User: The target here is ClpS, the ATP-dependent Clp protease adaptor, from a Phycisphaerales bacterium. The binder is a nanobody, numbered sequentially along the chain shown.
Target sequence: MPQDNESMPIDPPSFEESNETATATPELVEPIMDRLPPYAVLLHNDEVTDMLDVIETITDVTPLNRHRAVEVMLEAHMQGVSLVLTTHRELAELYMEQFESKGLTVTIEPAR
Starting nanobody: EVQLVESGGGLVQAGGSLRLSCVASGINIESHLMAWYRQPPGNERDWVATIFLDVPAYADSVKGRFTVSRDNAKNTLYLQMNSLEPEDTATYYCWDYNTKIWGQGTLVTVSS

A model of the two together, with the target as the first chain:
């Protein structure tokens, strides 16, 4: 099981496939999610005036703390766009939908 | 009446340091988004640094060399500029996003 991108802390981390199965497998074995490309979640500038609501939305929707949320809001305001976070595609799409439901403009794109 | 008055500019050799001040009157800047901009000779005004809720943000060209801060008791915004380069030569302006007021500027000249 490669990688720990932690979007799925499942149950146990046990990756010791140690035994044998030898026979069958084929199945086997490698989890496809280990190869999923990361996606950037980008917040775009919003000229609507309530910056505190933007900050609160970032902290309500994502795991970012308040300090980081303020930085993201300021970068979007001053530079037009800011990276909120990078994650796998399905969670990035969920973040985009959650931000859009609160009236903010967010896009996603593959991270390099 | 709201005014922002910058001071602290001057002539300095490359590698040197200056500290700019922006004293605000007629408003309390503690909760405002405050910024420093600069206008190099013959060029447009460029963003340098911003502070909001005690969280700073910086343009890439000055990150690590400049520090923005605010002294609420003196109602004053500061820009500490270290490791100055000739390309930092500009008139530096204080700006208050909340009132849309600019200061009159203070000239910084960095000689080789």
């Amino acid at each position: 099981m490669p990688q720990d991108n932690e979007s799925m802390p499942i149950d146990p981390p046990s990756f010791e496939e140690s035994n044998e199965t030898a026979t069958a497998t084929p199945e086997l074995v490698e989890p496809i999610m280990d190869r999923l490309p990361p996606y950037a979640v980008l917040l775009h500038n919003d000229e609507v005036t309530d910056m505190l609501d933007v900050i609160e939305t970032i902290t309500d929707v994502t795991p970012l703390n308040r300090h980081r949320a303020v930085e993201v809001m300021l970068e979007a305001h001053m530079q037009g766009v800011s990276l909120v976070l990078t994650t796998h595609r399905e969670l990035a799409e969920l973040y985009m939908e959650q931000f859009e439901s609160k009236g903010l403009t967010v896009t996603i794109e593959p991270a390099r | 009446e709201v005014q922002l008055v910058e001071s602290g500019g001057g002539l300095v050799q490359a590698g040197g340091s200056l500290r700019l001040s922006c004293v605000a009157s007629g408003i309390n800047i503690e909760s405002h988004l405050m910024a420093w901009y600069r206008q190099p000779p013959g060029n447009e005004r460029d963003w340098v640094a911003t502070i909001f809720l005690d969280v700073p943000a910086y343009a890439d060209s000055v990150k690590g060399r400049f520090t923005v801060s605010r002294d609420n008791a003196k109602n004053t915004l500061y820009l500490q500029m270290n490791s100055l380069e000739p390309e930092d030569t500009a008139t530096y302006y204080c700006w208050d996003y909340n009132t849309k007021i600019w200061g009159q500027g203070t000239l910084v000249t960095v000689s080789s």
Where on the target does the nanobody sit?

Expert: On a helical surface. Greasy target residues M51, L52, I55, V70, M73, L74 and M78 make up most of it, with R66, H67, E71, E75, H77 and Q79 adding charge and polarity. In the starting design, the binder's F52, in CDR2, covers the target's M51, L52, I55, M73 and L74. Around it, the binder's L33, W47, T50, V55, A57 and Y97 make smaller contacts. Structures and changes in binding alike are computed here; nothing has been measured.

User: The binder's L33, in CDR1, lies against the target's M51 and L74, while its L53, in CDR2, only brushes L52, I55, R66 and V70. Is the variant with L to Y at position 33 and L to R at position 53 a poorer binder than the starting design?

Expert: Yes, a much poorer one by prediction, so the start remains the working design. The model finds no reliable placement for either new side chain. One plausible reason is that arginine brings a positive charge close to the target's own R66, though the two edits can't be separated.

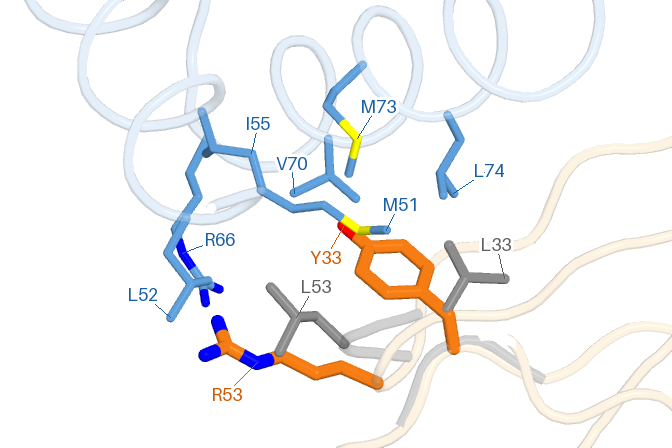
The edits L33Y and L53R, with old side chains in gray, new ones in orange and target residues, including M51, R66 and L74, in blue. Dashes in these pictures mark polar contacts in a single prediction; a bond that most other predictions lack is treated as absent in the text.

User: Take F52, with its broad contact on the target, and Y97 in CDR3, which touches the target's M51 and H77. Would F to P at position 52 with Y to K at position 97 disrupt binding?

Expert: Yes, binding is predicted to be disrupted, and the working design stands. Neither new residue has a trustworthy pose. Proline has no aromatic ring to spread over the greasy patch, which may be part of the trouble; lysine's share is unknown.

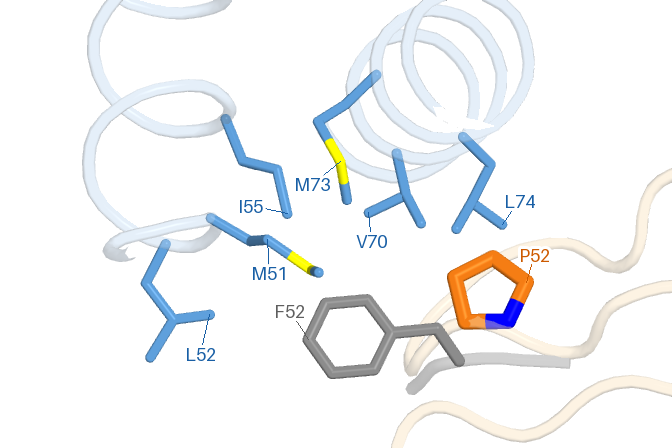
The edit F52P laid onto the earlier pose, near the target's M51, L52, I55, V70, M73 and L74.

User: Now F to Y at position 52, along with A to V at position 57, where the alanine touches only the target's L74. Would you expect that to loosen the binder's hold?

Expert: No, the model expects it to tighten, so Y52 and V57 are both carried forward. Y52 keeps the target's M51, M73 and L74 but gives up L52 and I55, and the binder's T50 loses L74. V57 now meets the target's E71, L74 and E75. Valine's larger greasy surface probably helps, though the pair was only tested together.

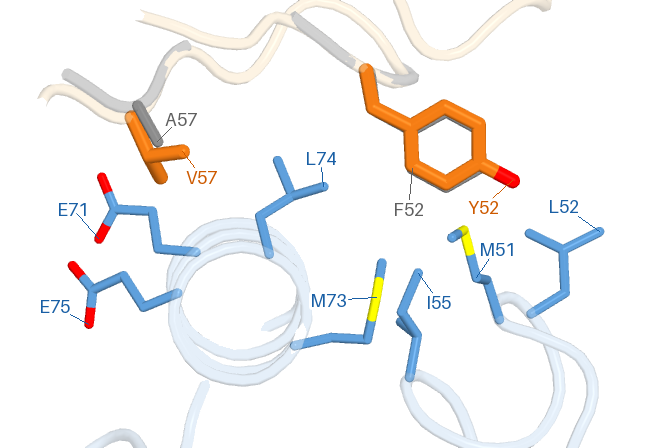
The edits F52Y and A57V beside the target's M51, M73, L74, E71 and E75.

User: From that working design, how's binding affected by Y to I at position 52 and Y to D at position 97? Y52 covers the target's M51, M73 and L74, and Y97 touches M51 and H77.

Expert: Negatively, according to the prediction, so neither edit is kept. The whole pose shifts. I52 meets only the target's L52 and V70, and D97 just grazes M51 and H77. Isoleucine lacks the aromatic ring, a likely handicap at position 52, but D97 could also contribute.

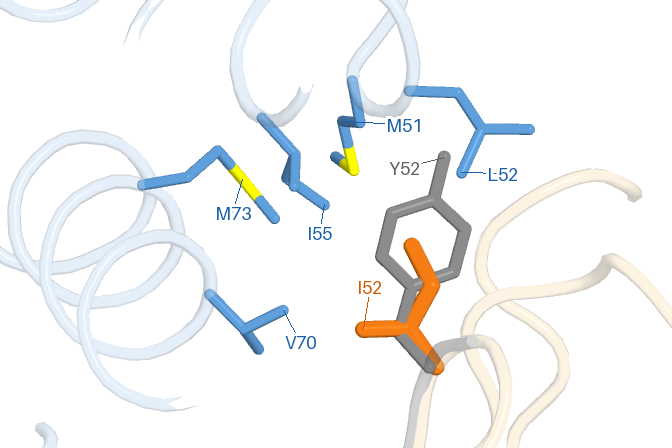
The edit Y52I, with the old binder laid onto the new pose, near the target's M51, L52, V70 and M73.

User: Does the variant with L to W at position 53 and V to Y at position 55 still hold on as well as the working design? L53 makes only light contact, while V55 sits against the target's H67, V70 and E71.

Expert: No, it is predicted to hold on far less well, and the working design is unchanged. Neither aromatic side chain settles into a dependable position. Both are much bulkier than what they replace, so crowding is a reasonable guess.

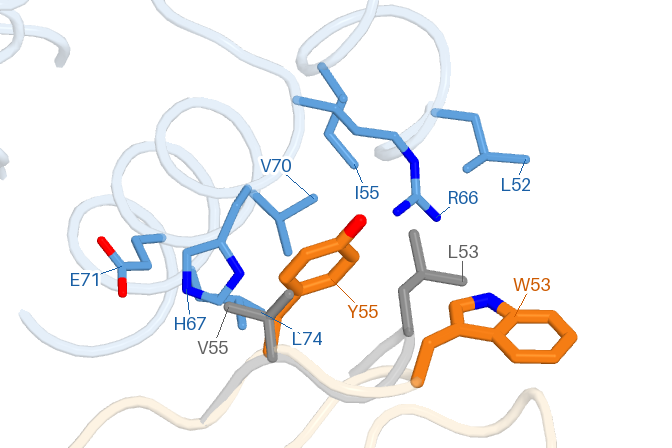
The edits L53W and V55Y laid onto the earlier pose, near the target's L52, R66, H67, V70 and E71.

User: T50, in CDR2, touches the target's M78, and Y97 still touches M51 and H77. Is the variant with T to Y at position 50 and Y to T at position 97 predicted to bind more strongly?

Expert: No, it appears to bind far more weakly, so the working design stays put. Y50 still reaches the target's M78, but T97 has no steady contact and the pose moves. The binder's Y52 loses the target's M51 and M73, gaining only V70. Threonine may simply be too small to replace tyrosine's contacts at 97.

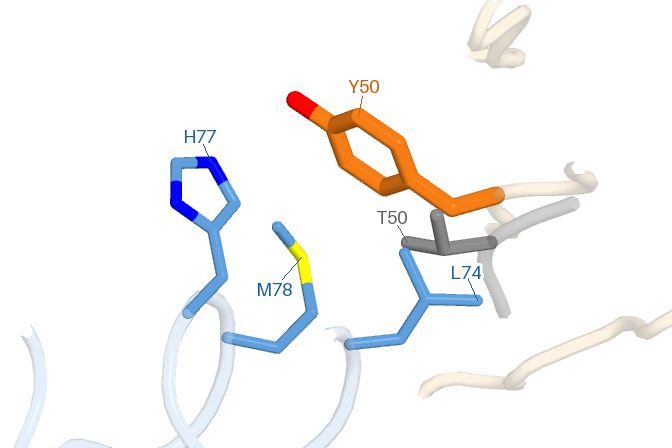
The edit T50Y near the target's L74, H77 and M78.

User: Next, T to M at position 50 and Y to W at position 52. T50 touches the target's M78; Y52 covers M51, M73 and L74. Is this variant a poorer binder than the working design?

Expert: Yes, much poorer by prediction, and neither edit is adopted. The model can't place M50 or W52 with confidence. Methionine is longer than threonine and may crowd position 50, but this pair can't show which edit does the harm.

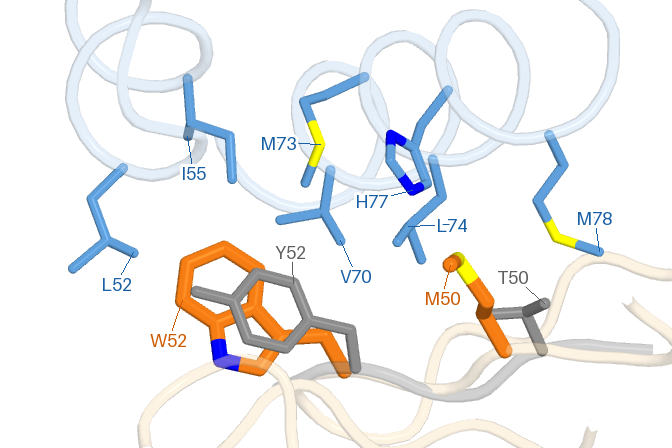
The edits T50M and Y52W near the target's M51-side residues L52 and I55, and M73, L74 and M78.

User: Would V to I at position 55 with P to S at position 56 disrupt binding? V55 rests on the target's H67, V70 and E71, and P56 scarcely meets E71.

Expert: Yes, a large disruption is predicted, and the working design holds. The new side chains have no well-defined pose. Both changes are modest in size, and the contacts don't explain so big a loss.

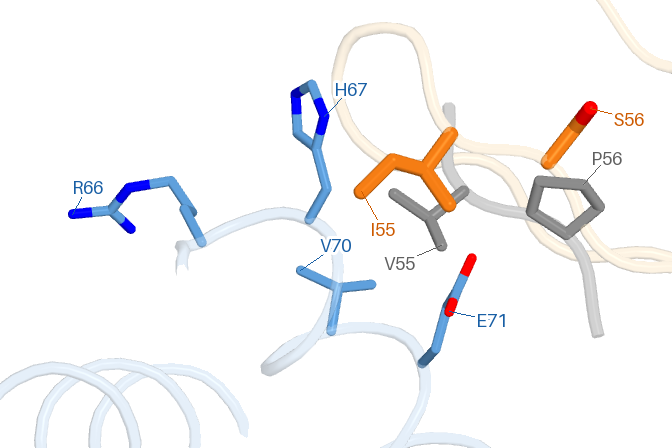
The edits V55I and P56S near the target's R66, H67, V70 and E71.

User: Would you expect L to F at position 53 and V to I at position 57 to loosen the hold? L53 is only lightly engaged, and V57 sits on the target's E71, L74 and E75.

Expert: Yes, the predicted hold loosens greatly, so L53 and V57 stay. Where F53 and I57 would sit is uncertain. Each is larger than the residue it replaces, and there may be little spare room.

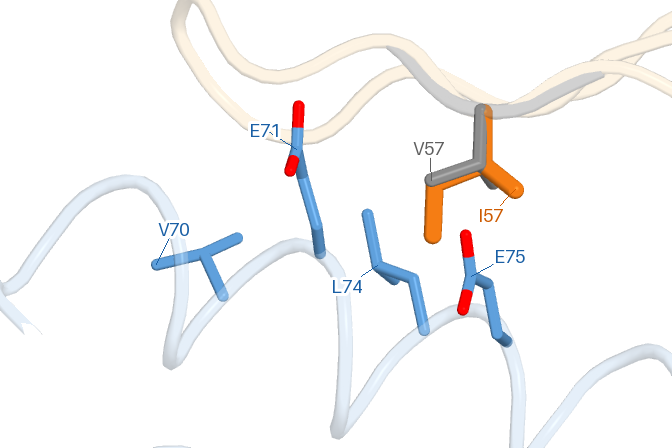
The edit V57I laid onto the earlier pose, near the target's V70, E71, L74 and E75.

User: How's binding affected by H to A at position 32 and Y to W at position 52? H32, in CDR1, has no steady contact, and Y52 covers the target's M51, M73 and L74.

Expert: Positively, in the model's view, and both A32 and W52 join the working design. W52 keeps Y52's contacts and adds the target's L52 and I55, while the binder's T50 regains L74. Tryptophan's larger aromatic surface may help, but A32, still without contact, can't be ruled out as a contributor.

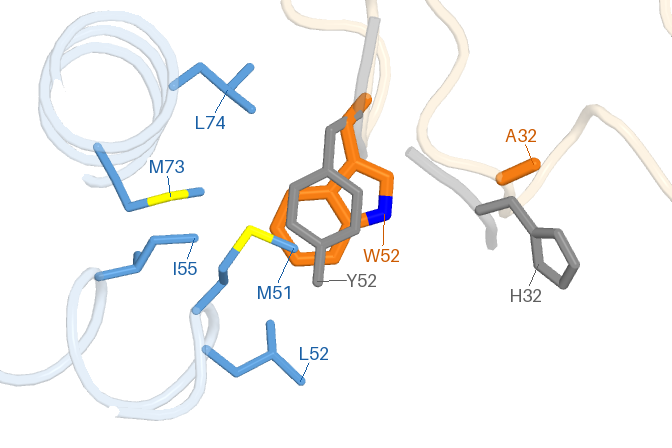
The edits H32A and Y52W near the target's M51, L52, I55, M73 and L74.

User: Does the variant with W to Y at position 52 and K to N at position 100 still hold on as well? W52 now spans the target's M51, L52, I55, M73 and L74, while K100, in CDR3, has no steady contact.

Expert: Yes, about as well, by prediction; with no gain, the working design keeps W52 and K100. Y52 lets go of the target's L52 and I55, and N100 touches nothing steadily. Tyrosine is still a large aromatic, which may be why little changes.

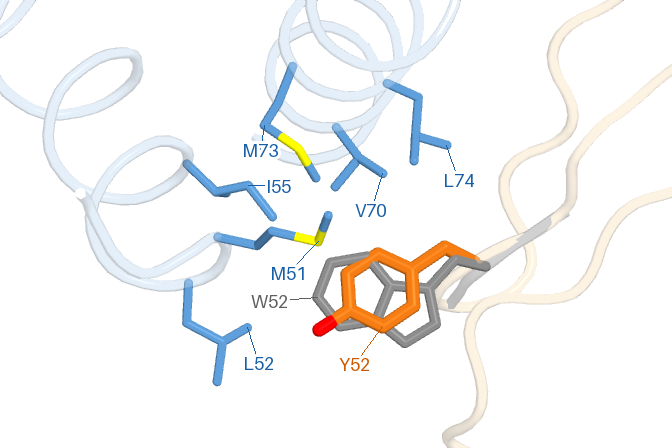
The edit W52Y near the target's M51, L52, I55, V70, M73 and L74.

User: P56 barely reaches the target's E71, and Y58, also in CDR2, barely reaches Q79. Is the variant with P to K at position 56 and Y to R at position 58 predicted to bind more strongly?

Expert: No, it appears far weaker, and the working design is untouched. Neither long side chain finds a convincing position. Positive charge near the target's E71 might have been expected to help, so the contacts leave this result unexplained.

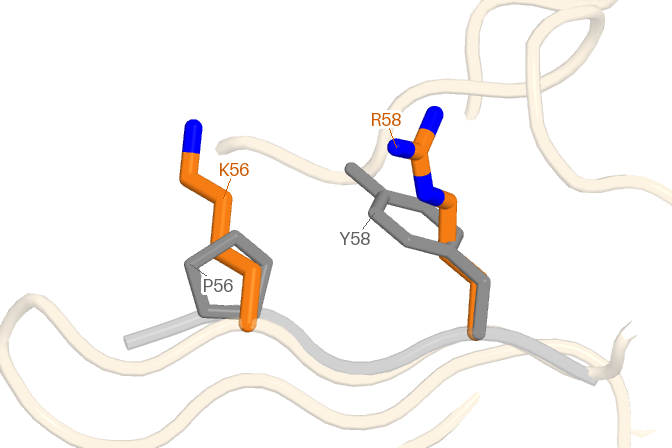
The edits P56K and Y58R laid onto the earlier pose, with no target residue close enough to be drawn.

User: Is the variant with L to R at position 33 and V to F at position 57 a poorer binder than the working design? L33 packs against the target's M51 and L74, and V57 against E71, L74 and E75.

Expert: Yes, much poorer as modelled, so both original residues remain. No firm placement emerges for R33 or F57. Arginine's charge is a poor match for the greasy M51 and L74, a likely cost, though F57 may add its own.

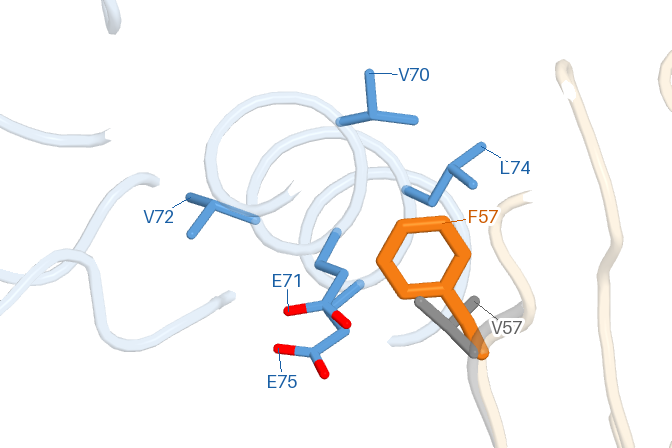
The edit V57F laid onto the earlier pose, near the target's V70, E71, L74 and E75.

User: Would W to F at position 52 together with L to W at position 53 disrupt binding? W52 has its broad contact, and L53 its light one with the target's L52, I55, R66 and V70.

Expert: Yes, severely, the model suggests, and neither edit is carried forward. Yet F52 still covers the target's M51, L52, I55, V70 and L74, and W53 lies on L52, R66 and V70. Elsewhere, the binder's L33 loses L74 and its Y97 loses M51. Those losses seem too small to account fully for the drop.

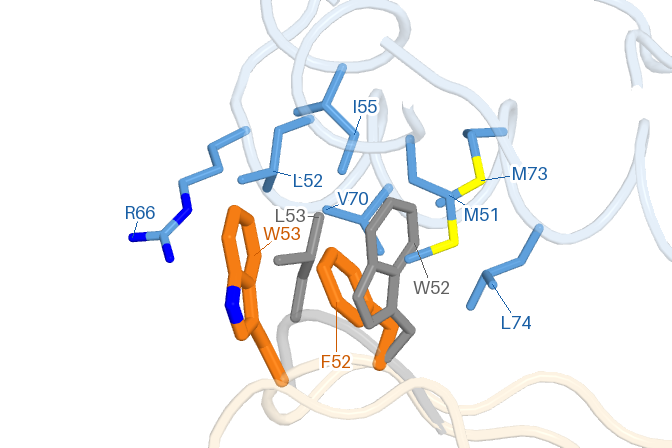
The edits W52F and L53W, with the old binder laid onto the new pose, near the target's M51, L52, R66, V70 and L74.

User: Would you expect W to I at position 52 and V to M at position 57 to loosen the hold? W52 covers the greasy patch, and V57 touches the target's E71, L74 and E75.

Expert: Yes, the predicted loosening is large, and W52 and V57 stay. The model is unsure where either replacement goes. Losing the aromatic ring at 52 is again a likely contributor, with M57's effect unresolved.

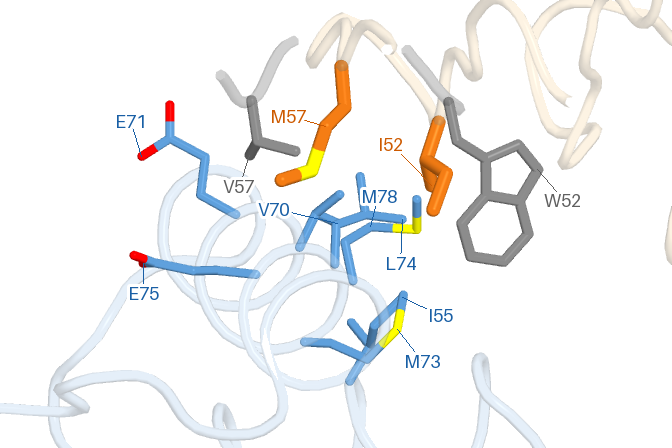
The edits W52I and V57M near the target's I55, V70, E71, M73, L74 and E75.

User: How's binding affected by T to Y at position 50 and L to I at position 53? T50 touches the target's L74, and L53 stays lightly placed.

Expert: Negatively, and by a wide margin in the prediction, so the working design doesn't change. Y50 and I53 both lack a settled pose. Tyrosine is far bulkier than threonine and may not fit, while isoleucine is close to leucine in size and its part is unclear.

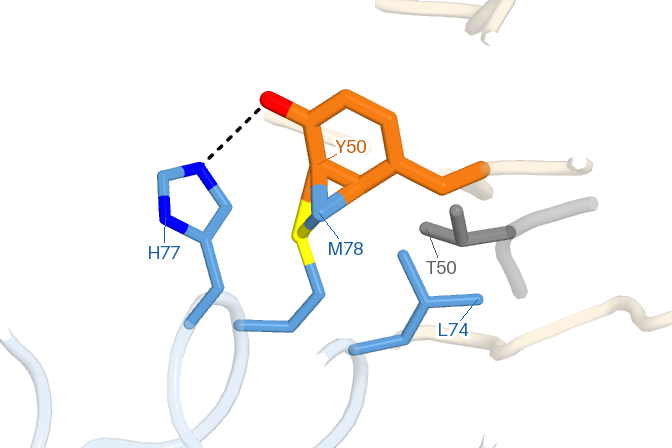
The edit T50Y near the target's L74, H77 and M78.

User: Does the variant with L to N at position 53 and Y to F at position 97 still hold on as well? L53 brushes the target's L52, I55, R66 and V70, and Y97 packs against M51.

Expert: No, far less well, by prediction, and both edits are dropped. Neither N53 nor F97 can be positioned with confidence. Polar asparagine suits the largely greasy neighbors of position 53 poorly, which may matter, but F97 is not cleared.

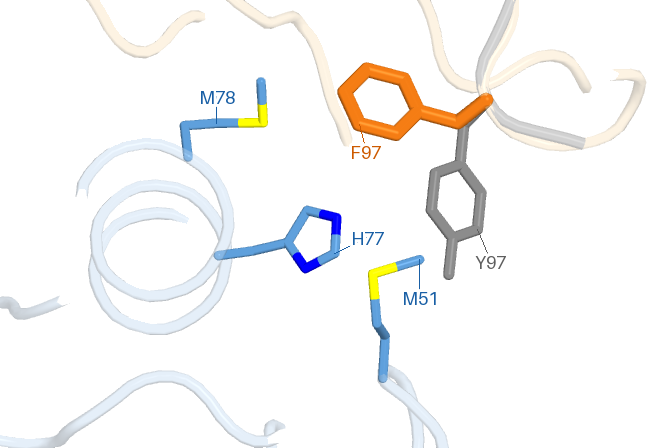
The edit Y97F laid onto the earlier pose, near the target's M51, H77 and M78.

User: S31, in CDR1, has no steady contact, and Y97 packs against the target's M51. Is the variant with S to D at position 31 and Y to D at position 97 predicted to bind more strongly?

Expert: Yes, it appears to bind more strongly, and D31 and D97 enter the working design. D97 gives up the target's M51 but packs against H77 and hydrogen-bonds to it. An acidic side chain suits a histidine, a likely source of the gain, though D31, which touches nothing steadily, was changed too.

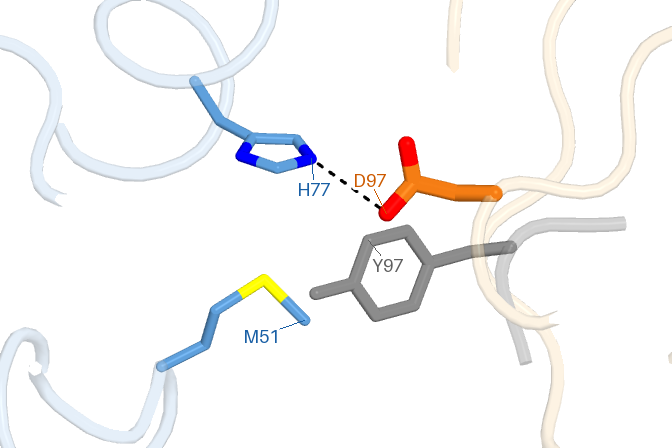
The edit Y97D near the target's M51 and H77.

User: That is the last variant. Which design comes out best overall?

Expert: This last one, carrying D31, A32, W52, V57 and D97. It is predicted to bind far better than the start, with a confidently modelled interface.
Final nanobody: EVQLVESGGGLVQAGGSLRLSCVASGINIEDALMAWYRQPPGNERDWVATIWLDVPVYADSVKGRFTVSRDNAKNTLYLQMNSLEPEDTATYYCWDDNTKIWGQGTLVTVSS

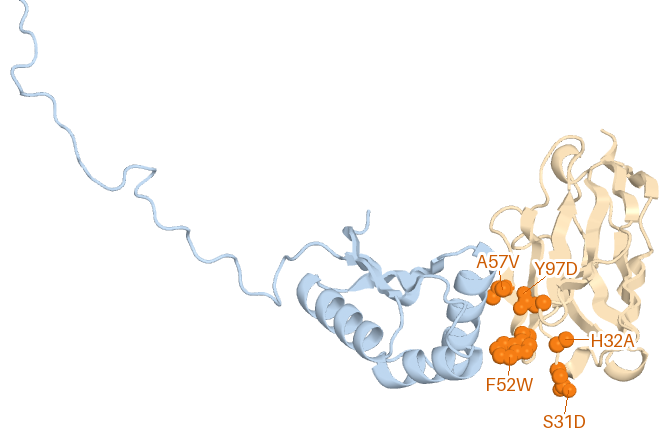
The whole final complex, target in pale blue and binder in pale orange, with side chains that differ from the start as orange spheres.

User: So what does this target want from a binder?

Expert: The predictions favor a large aromatic at binder position 52, over the target's M51, L52, I55, M73 and L74. Tryptophan and tyrosine look about equal there, while proline and isoleucine appear only in weakened pairs. Around it, they favor compact, greasy side chains: leucine at 33, against the target's M51 and L74, and valine at 55 and 57, along H67, V70, E71, L74 and E75. Larger replacements at 55 and 57 all came in losing pairs, as did tyrosine and arginine at 33.

Small threonine at 50 is best left alone, since tyrosine and methionine there fared badly in company. So did every change tried at 53, 56 and 58, despite their light contacts. At 97, aspartate facing the target's H77 is favored alongside W52, but it was no rescue beside I52; lysine, threonine and phenylalanine sat in weakened variants. W47 and Y37 also touch the target's M78, but were never varied. Because every variant paired two edits, these are leanings for each position, not proofs.